# Mutating a minibinder against a tail fiber assembly protein

The target is a tail fiber assembly protein from Pectobacterium.

Target sequence: MNNFIKFKKYTPKNKKELLNYNEIFLISDSGDDWYECQNRFSKNTIKVMYDENNVFRSLSKDVSSFFPIEMSVAELTDVPDKADINGGWIFDGNSVIPRVYTLAENIERADDKKKLLLNLINQDVIPLQDAVDLGIASEEEENKLNAWKKYRVLLMRLDTSKAPDVEWPEEPVS

Starting binder sequence: MVELKENLKNKLTAVVRYRHKDYTLTLKRKNGRVSFYAEGGKELPEDEPPVQEFIAGIREYSYARYLLQ

Modelled complex:
């Protein structure tokens, strides 16, 4: 199974005079040109792209669909169905596995989620509040506004210090 | 907030949430130009609110910034 590590830009000596200098070429830390090494990958394997911290960033059955600038590319026979490319999975040299976070990292991630959810609530509250302020809100709109305000209060009061074991309040039904 | 689904040389797909609806949007780059597509392939204007949320959400990823610029 192939694993090509840390591709970066370079100018190939044998192509310097033939190119319009608009093409970008990549070389691995072991000296493999990206376009030449693509032929070494098996057709039926899953190709995975991962970053310098080993975080799983992409997959494809077609290795030519990658442009792995500052990234590494490996091939595997299988990747867990639940794996995603959103930062929660790593490549350990053999497999794509769940990323393990420290307590401090989990608290930070929970705090970031809390901040994001609070900001998203404004998308619902502002137009509903405007309708109430203008006196054109329906009874349904007033009920939705109150539900979102209650959700916001619960979210503001949420204790994230025991992350990842945090009881997130339920979003209101729209 | 975005959930990446694809992260490829000339194509990035993510789910973005806008007004409690999830939109699966695709950024494609061709000839130095970027275009945005809804699920199903309809091209969307960049100023559509779900597209603006998508752009904002993917900018934190270094590879996505390369595709946008």
């Amino acid at each position: 199974m192939n694993n090509f590590i840390k591709f970066k830009k370079y100018t190939p000596k044998n192509k310097k005079e033939l190119l319009n200098y608009n093409e970008i070429f990549l070389i691995s830390d072991s000296g493999d040109d990206w376009y030449e090494c693509q032929n070494r990958f098996s057709k039926n394997t899953i190709k995975v792209m991962y970053d310098e911290n080993n975080v799983f960033r992409s997959l494809s059955k077609d290795v030519s669909s990658f442009f792995p600038i500052e990234m590494s590319v490996a091939e595997l026979t299988d990747v867990p169905d639940k794996a995603d490319i959103n930062g929660g999975w790593i490549f350990d040299g053999n497999s794509v596995i769940p990323r393990v976070y420290t307590l401090a990292e989990n608290i930070e991630r929970a705090d970031d989620k809390k901040k994001l959810l609070l900001n998203l609530i404004n998308q619902d509250v502002i137009p509903l509040q405007d309708a109430v302020d203008l006196g054109i809100a329906s009874e349904e709109e007033e009920n939705k506004l109150n539900a979102w305000k209650k959700y916001r209060v619960l979210l503001m009061r949420l204790d994230t210090s025991k992350a990842p074991d945090v009881e997130w309040p339920e979003e209101p039904v729209s | 907030m975005v959930e990446l689904k694809e992260n490829l040389k000339n194509k990035l797909t993510a789910v973005v949430r806008y007004r409690h609806k999830d939109y699966t949007l695709t950024l494609k780059r061709k000839n130095g130009r970027v275009s945005f597509y809804a699920e199903g392939g309809k091209e969307l204007p960049e100023d559509e609110p779900p597209v603006q949320e998508f752009i904002a959400g993917i900018r934190e990823y270094s590879y996505a910034r390369y595709l946008l610029q």

All structures and binding effects described here are computed, not measured.

## Mutant 1

Changing the binder's threonine 13 to valine raises predicted affinity. Neither residue, on strand 2, keeps contact with the target, although binder Tyr66 now rests against target Ile24. Valine suits β-strands, so it may help indirectly by steadying the fold. This mutant becomes the parent sequence.

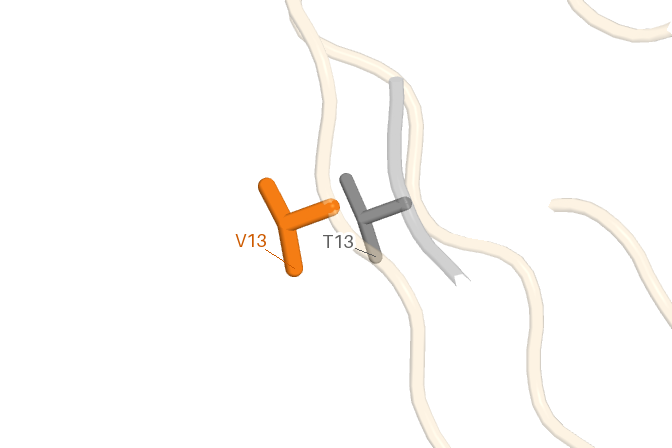
Threonine 13 to valine, old side chain gray and new orange; target residues, blue in other close-ups, are too distant to appear. Only one of the repeated predictions is pictured each time, with dashes for its possible hydrogen bonds; only those that persist from model to model count as bonds in the text.

## Mutant 2

With valine 15 to threonine, lysine 21 to arginine and tyrosine 61 to arginine, computed binding goes up. Strand positions 15 and 21 make no lasting target contact, while loop position 61 grazes target Arg57 and Asn86 before, and only Asn86 after. Binder Tyr63 moves from target Phe67 to Arg57 and Met71, which may explain the gain. No single mutation can be credited, and all three are kept.

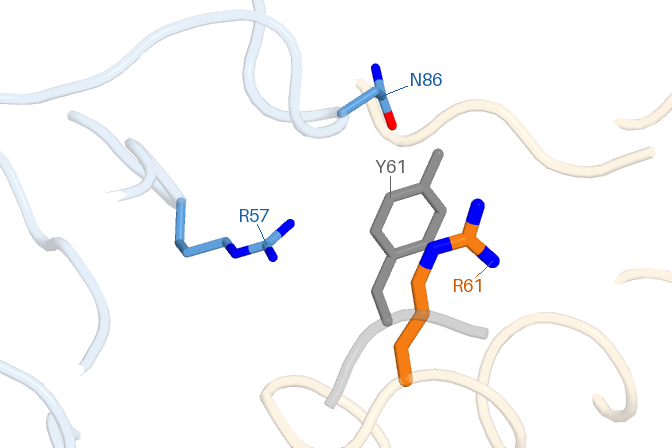
Tyrosine 61 to arginine, near target Arg57 and Asn86.

## Mutant 3

Lysine 9 to leucine, histidine 20 to tryptophan and tyrosine 66 to asparagine, all in loops, lower predicted affinity. Binder Trp20 keeps a hydrogen bond to target Asp124 and adds hydrophobic neighbors, including Leu117, Leu120 and Ile121. However, binder Leu9 loses target Phe66, and binder Asn66 gives up target Phe67, only brushing Ile69. These losses may outweigh the new packing. The parent sequence stays.

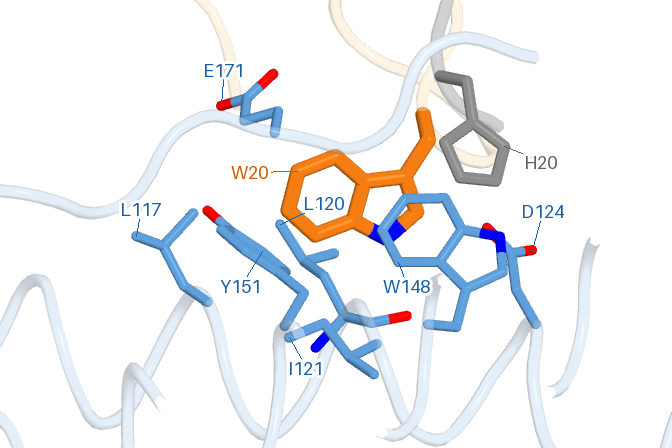
Histidine 20 to tryptophan, among target residues including Leu120, Asp124 and Trp148.

## Mutant 4

Combining glutamate 3 to threonine, asparagine 7 to glutamine and lysine 9 to valine sends computed binding down sharply. In the parent sequence, Glu3 skims target Asn86, Asn7 hydrogen-bonds to target Arg57 and Ser58, and Lys9 pairs backbones with target Ser65. The mutant cannot be placed reliably, leaving the cause unclear, and is discarded.

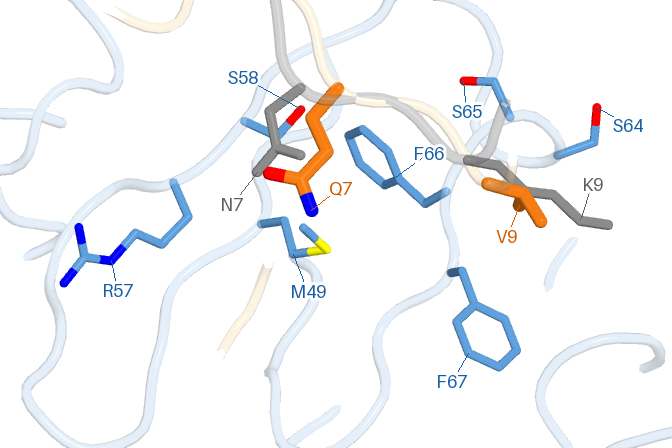
Lysine 9 to valine and asparagine 7 to glutamine, near target Arg57, Ser58, Ser65 and Phe67.

## Mutant 5

This mutant carries lysine 5 to glutamate, leucine 8 to glutamine and tyrosine 18 to leucine. Predicted affinity falls steeply, and none is kept. Positions 5 and 18 retain their faint contacts with target Ile85 and Gln123. On strand 1, position 8 trades packing against target Ser65 and Phe66 for a hydrogen bond to Ser65, probably a poor substitute for nonpolar contact with an aromatic ring.

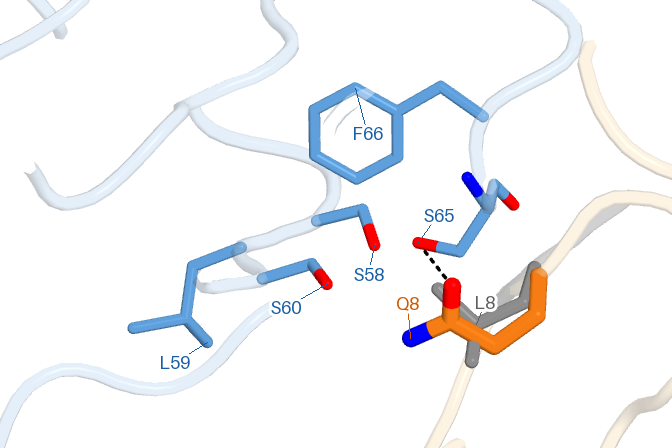
Leucine 8 to glutamine, beside target Leu59, Ser65 and Phe66.

## Mutant 6

After glutamate 3 to proline and tyrosine 63 to leucine, computed binding goes far down, and the parent sequence stands. No dependable complex emerges. Proline, lacking a backbone NH, could disrupt strand 1, and leucine may fail to replace the ring lying against target Arg57 and Met71.

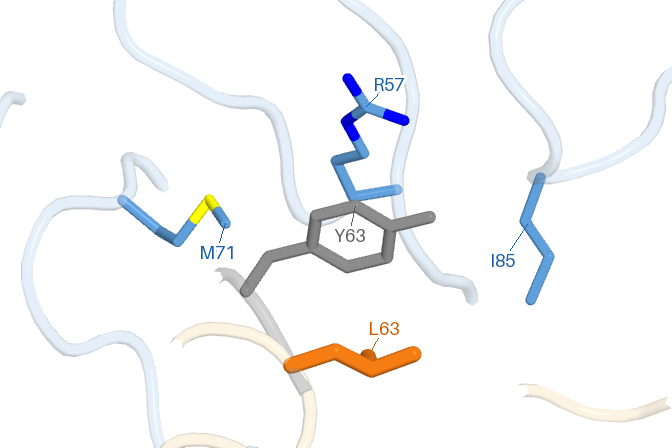
Tyrosine 63 to leucine, superimposed near target Arg57, Met71 and Ile85.

## Mutant 7

Histidine 20 to lysine leaves predicted affinity about level. This loop position still leans on target Trp148, and its hydrogen bond to target Asp124 becomes a salt bridge. Meanwhile binder Arg17 loses its salt bridge to target Glu171, so gain and loss may cancel. The parent sequence keeps His20.

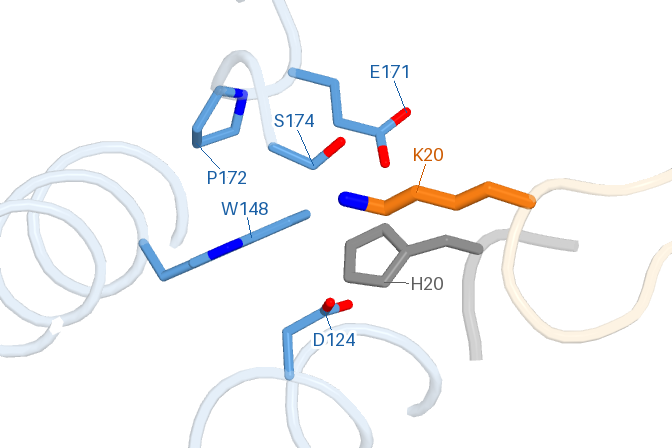
Histidine 20 to lysine, with target Asp124, Trp148 and Glu171.

## Mutant 8

Pairing lysine 5 to leucine with leucine 67 to lysine makes predicted affinity rise. Position 5, on strand 1, only grazes target Ile85 either way, and loop position 67 holds no steady contact. The contacts do not explain the gain. Both mutations join the parent sequence.

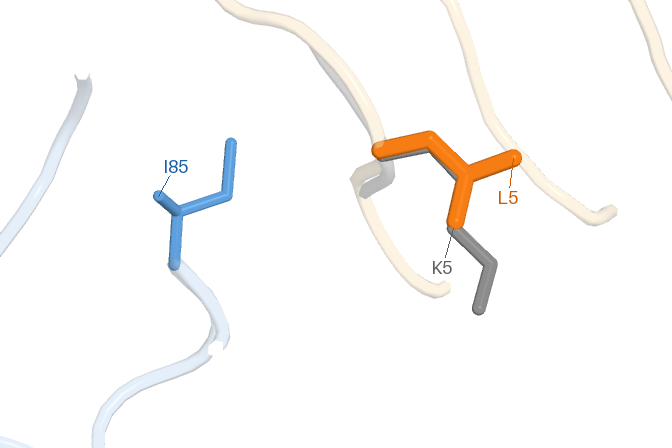
Lysine 5 to leucine, beside target Ile85.

## Mutant 9

With glutamate 3 to tryptophan, lysine 9 to glutamine and tyrosine 63 to leucine, computed binding drops heavily. The mutant has no trustworthy placement and is set aside. In the parent sequence, Lys9 lies against target Phe67, and Tyr63 both packs against and hydrogen-bonds to target Arg57. Leucine cannot supply that bond, though any of the three mutations could be responsible.

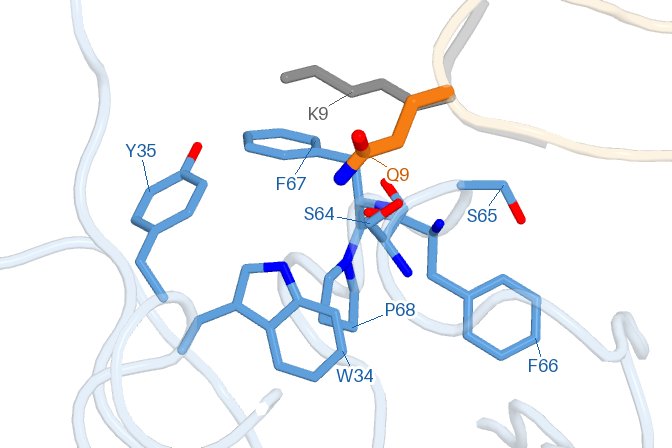
Lysine 9 to glutamine, overlaid near target Tyr35, Ser65, Phe66 and Phe67.

## Mutant 10

The mutations are alanine 14 to glycine, arginine 17 to tyrosine and lysine 28 to aspartate. Predicted affinity falls greatly, so the parent sequence remains. The bound arrangement is uncertain, but tyrosine cannot reproduce the salt bridge from binder Arg17 to target Glu171. Ala14 and Lys28 have no stable target contacts to lose, although flexible glycine might loosen strand 2.

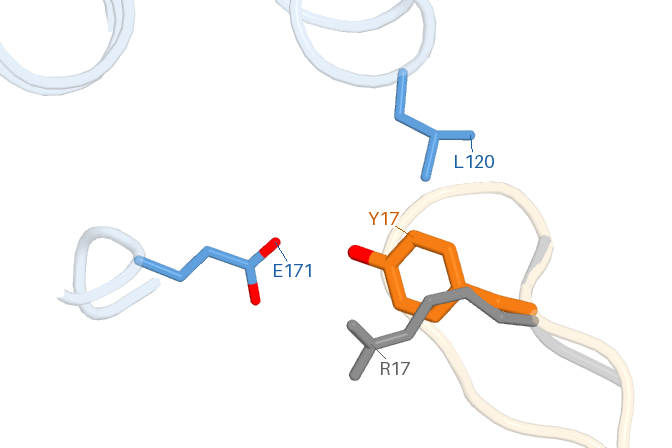
Arginine 17 to tyrosine, overlaid beside target Leu120 and Glu171.

## Mutant 11

Glutamate 6 to isoleucine plus tyrosine 66 to phenylalanine brings computed binding far down, and neither is retained. No reliable complex is predicted. In the parent sequence, Glu6 only skims target Ile85, and Tyr66 rests against target Phe67. Since phenylalanine preserves the ring, these contacts offer little explanation.

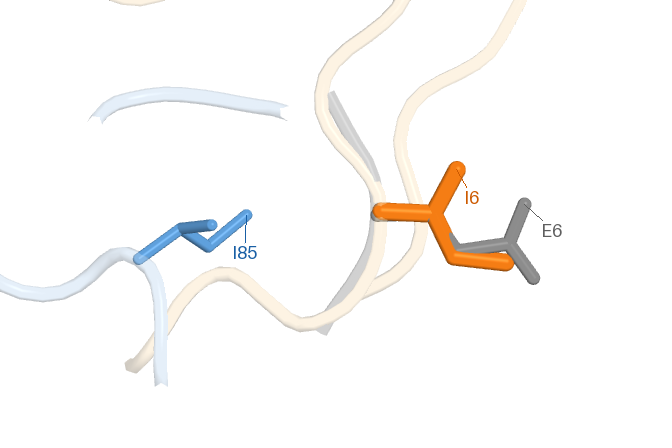
Glutamate 6 to isoleucine, superimposed beside target Ile85.

## Mutant 12

On its own, asparagine 7 to serine causes a large fall in predicted affinity. The hydrogen bonds to target Arg57 and Ser58 disappear and the binder shifts, leaving Ser7 just brushing target Ser65 and Phe66. Serine is probably too short to reach the target backbone at Arg57. Asn7 stays.

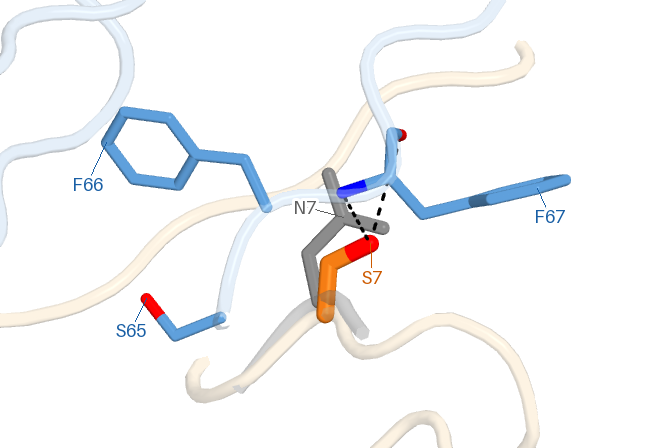
Asparagine 7 to serine, overlaid near target Ser65, Phe66 and Phe67.

## Mutant 13

Glutamate 3 to tyrosine, leucine 8 to glutamate and tyrosine 66 to alanine together send computed binding steeply down. The mutant finds no convincing position and is dropped. Plausible costs include placing a charge where binder Leu8 meets target Phe66, and removing the ring that meets target Phe67.

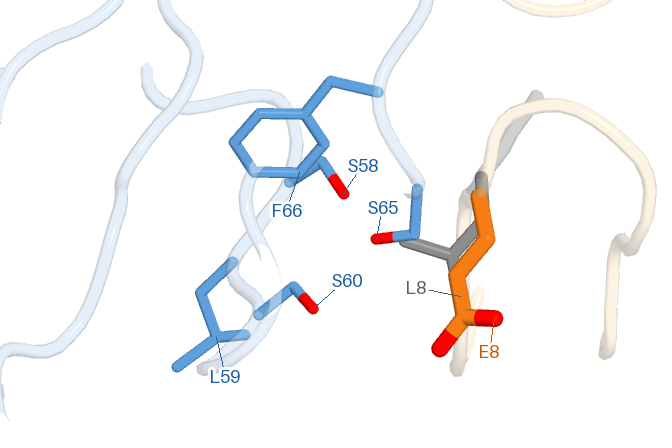
Leucine 8 to glutamate, superimposed near target Leu59, Ser65 and Phe66.

## Mutant 14

Strand 1 receives methionine 1 to glutamine, leucine 4 to serine and leucine 8 to tyrosine. Predicted affinity falls, leaving the parent sequence unchanged. The original side chains rest against target Leu116, Ile85 and Phe66, respectively. The mutant sits differently, with none of the replacements in lasting contact, suggesting that these nonpolar residues jointly position the strand.

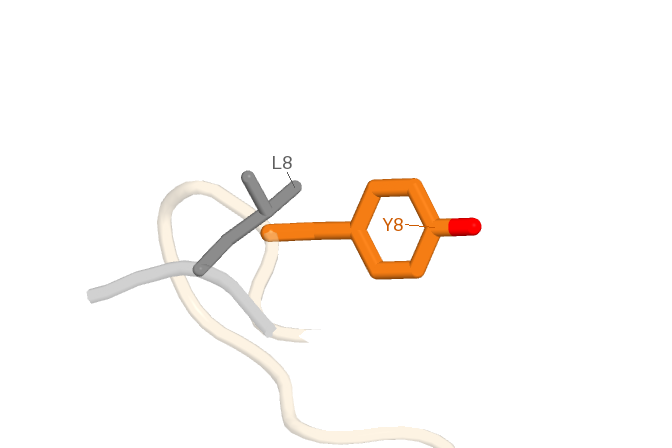
Leucine 8 to tyrosine in overlay, with no target residue near enough to draw.

## Mutant 15

With only glutamate 3 to tyrosine, computed binding goes down sharply, and the mutation is not kept. The binder can no longer be placed reliably, which Glu3's slight contact with target Asn86 does not explain. Mutants 4, 6, 9 and 13 also replace Glu3, so their losses cannot safely be blamed on their other mutations.

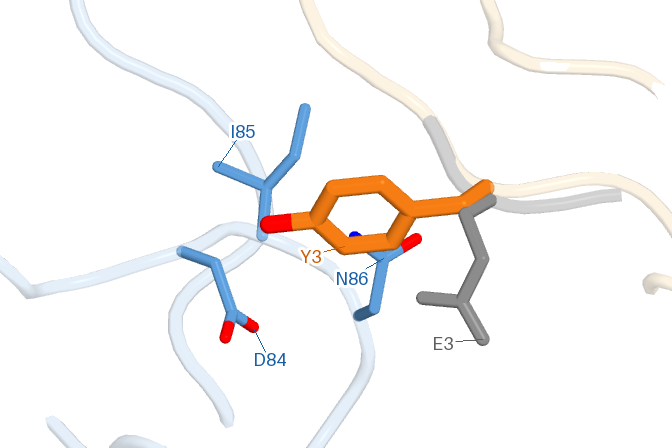
Glutamate 3 to tyrosine, overlaid near target Asp84, Ile85 and Asn86.

## What the predictions favor

The best design is mutant 8, with predicted affinity far above the start. It carries threonine 13 to valine, valine 15 to threonine, lysine 21 to arginine, tyrosine 61 to arginine, lysine 5 to leucine and leucine 67 to lysine.

Final sequence: MVELLENLKNKLVATVRYRHRDYTLTLKRKNGRVSFYAEGGKELPEDEPPVQEFIAGIRERSYARYKLQ

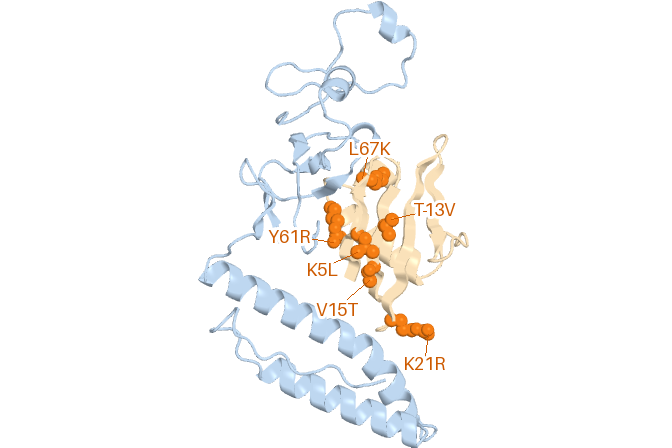
The final complex, with the target pale blue, the binder pale orange and side chains that differ from the start as orange spheres.

Every retained mutation lies at the edge of the confidently modelled interface or outside it. Along binder strand 1, the predictions favor nonpolar Met1, Leu4 and Leu8 against target Leu116, Ile85 and Phe66, with the amide of Asn7 reaching the target backbone at Arg57. Binder Lys9 adds backbone pairing with target Ser65.

Elsewhere they favor a positive Arg17 opposite target Glu171, and a hydrogen-bond donor at position 20 beside target Asp124 and Trp148, where histidine and lysine fare similarly. Aromatic Tyr63 covers target Arg57 and Met71, and Tyr66 meets target Phe67, although neither is mutated alone.

The clearest changes to avoid are serine at binder position 7 and tyrosine at position 3, each enough to cut predicted affinity sharply. Combined mutations argue more tentatively against polar replacements for Leu8, removing the charge of Arg17 or replacing either interface tyrosine.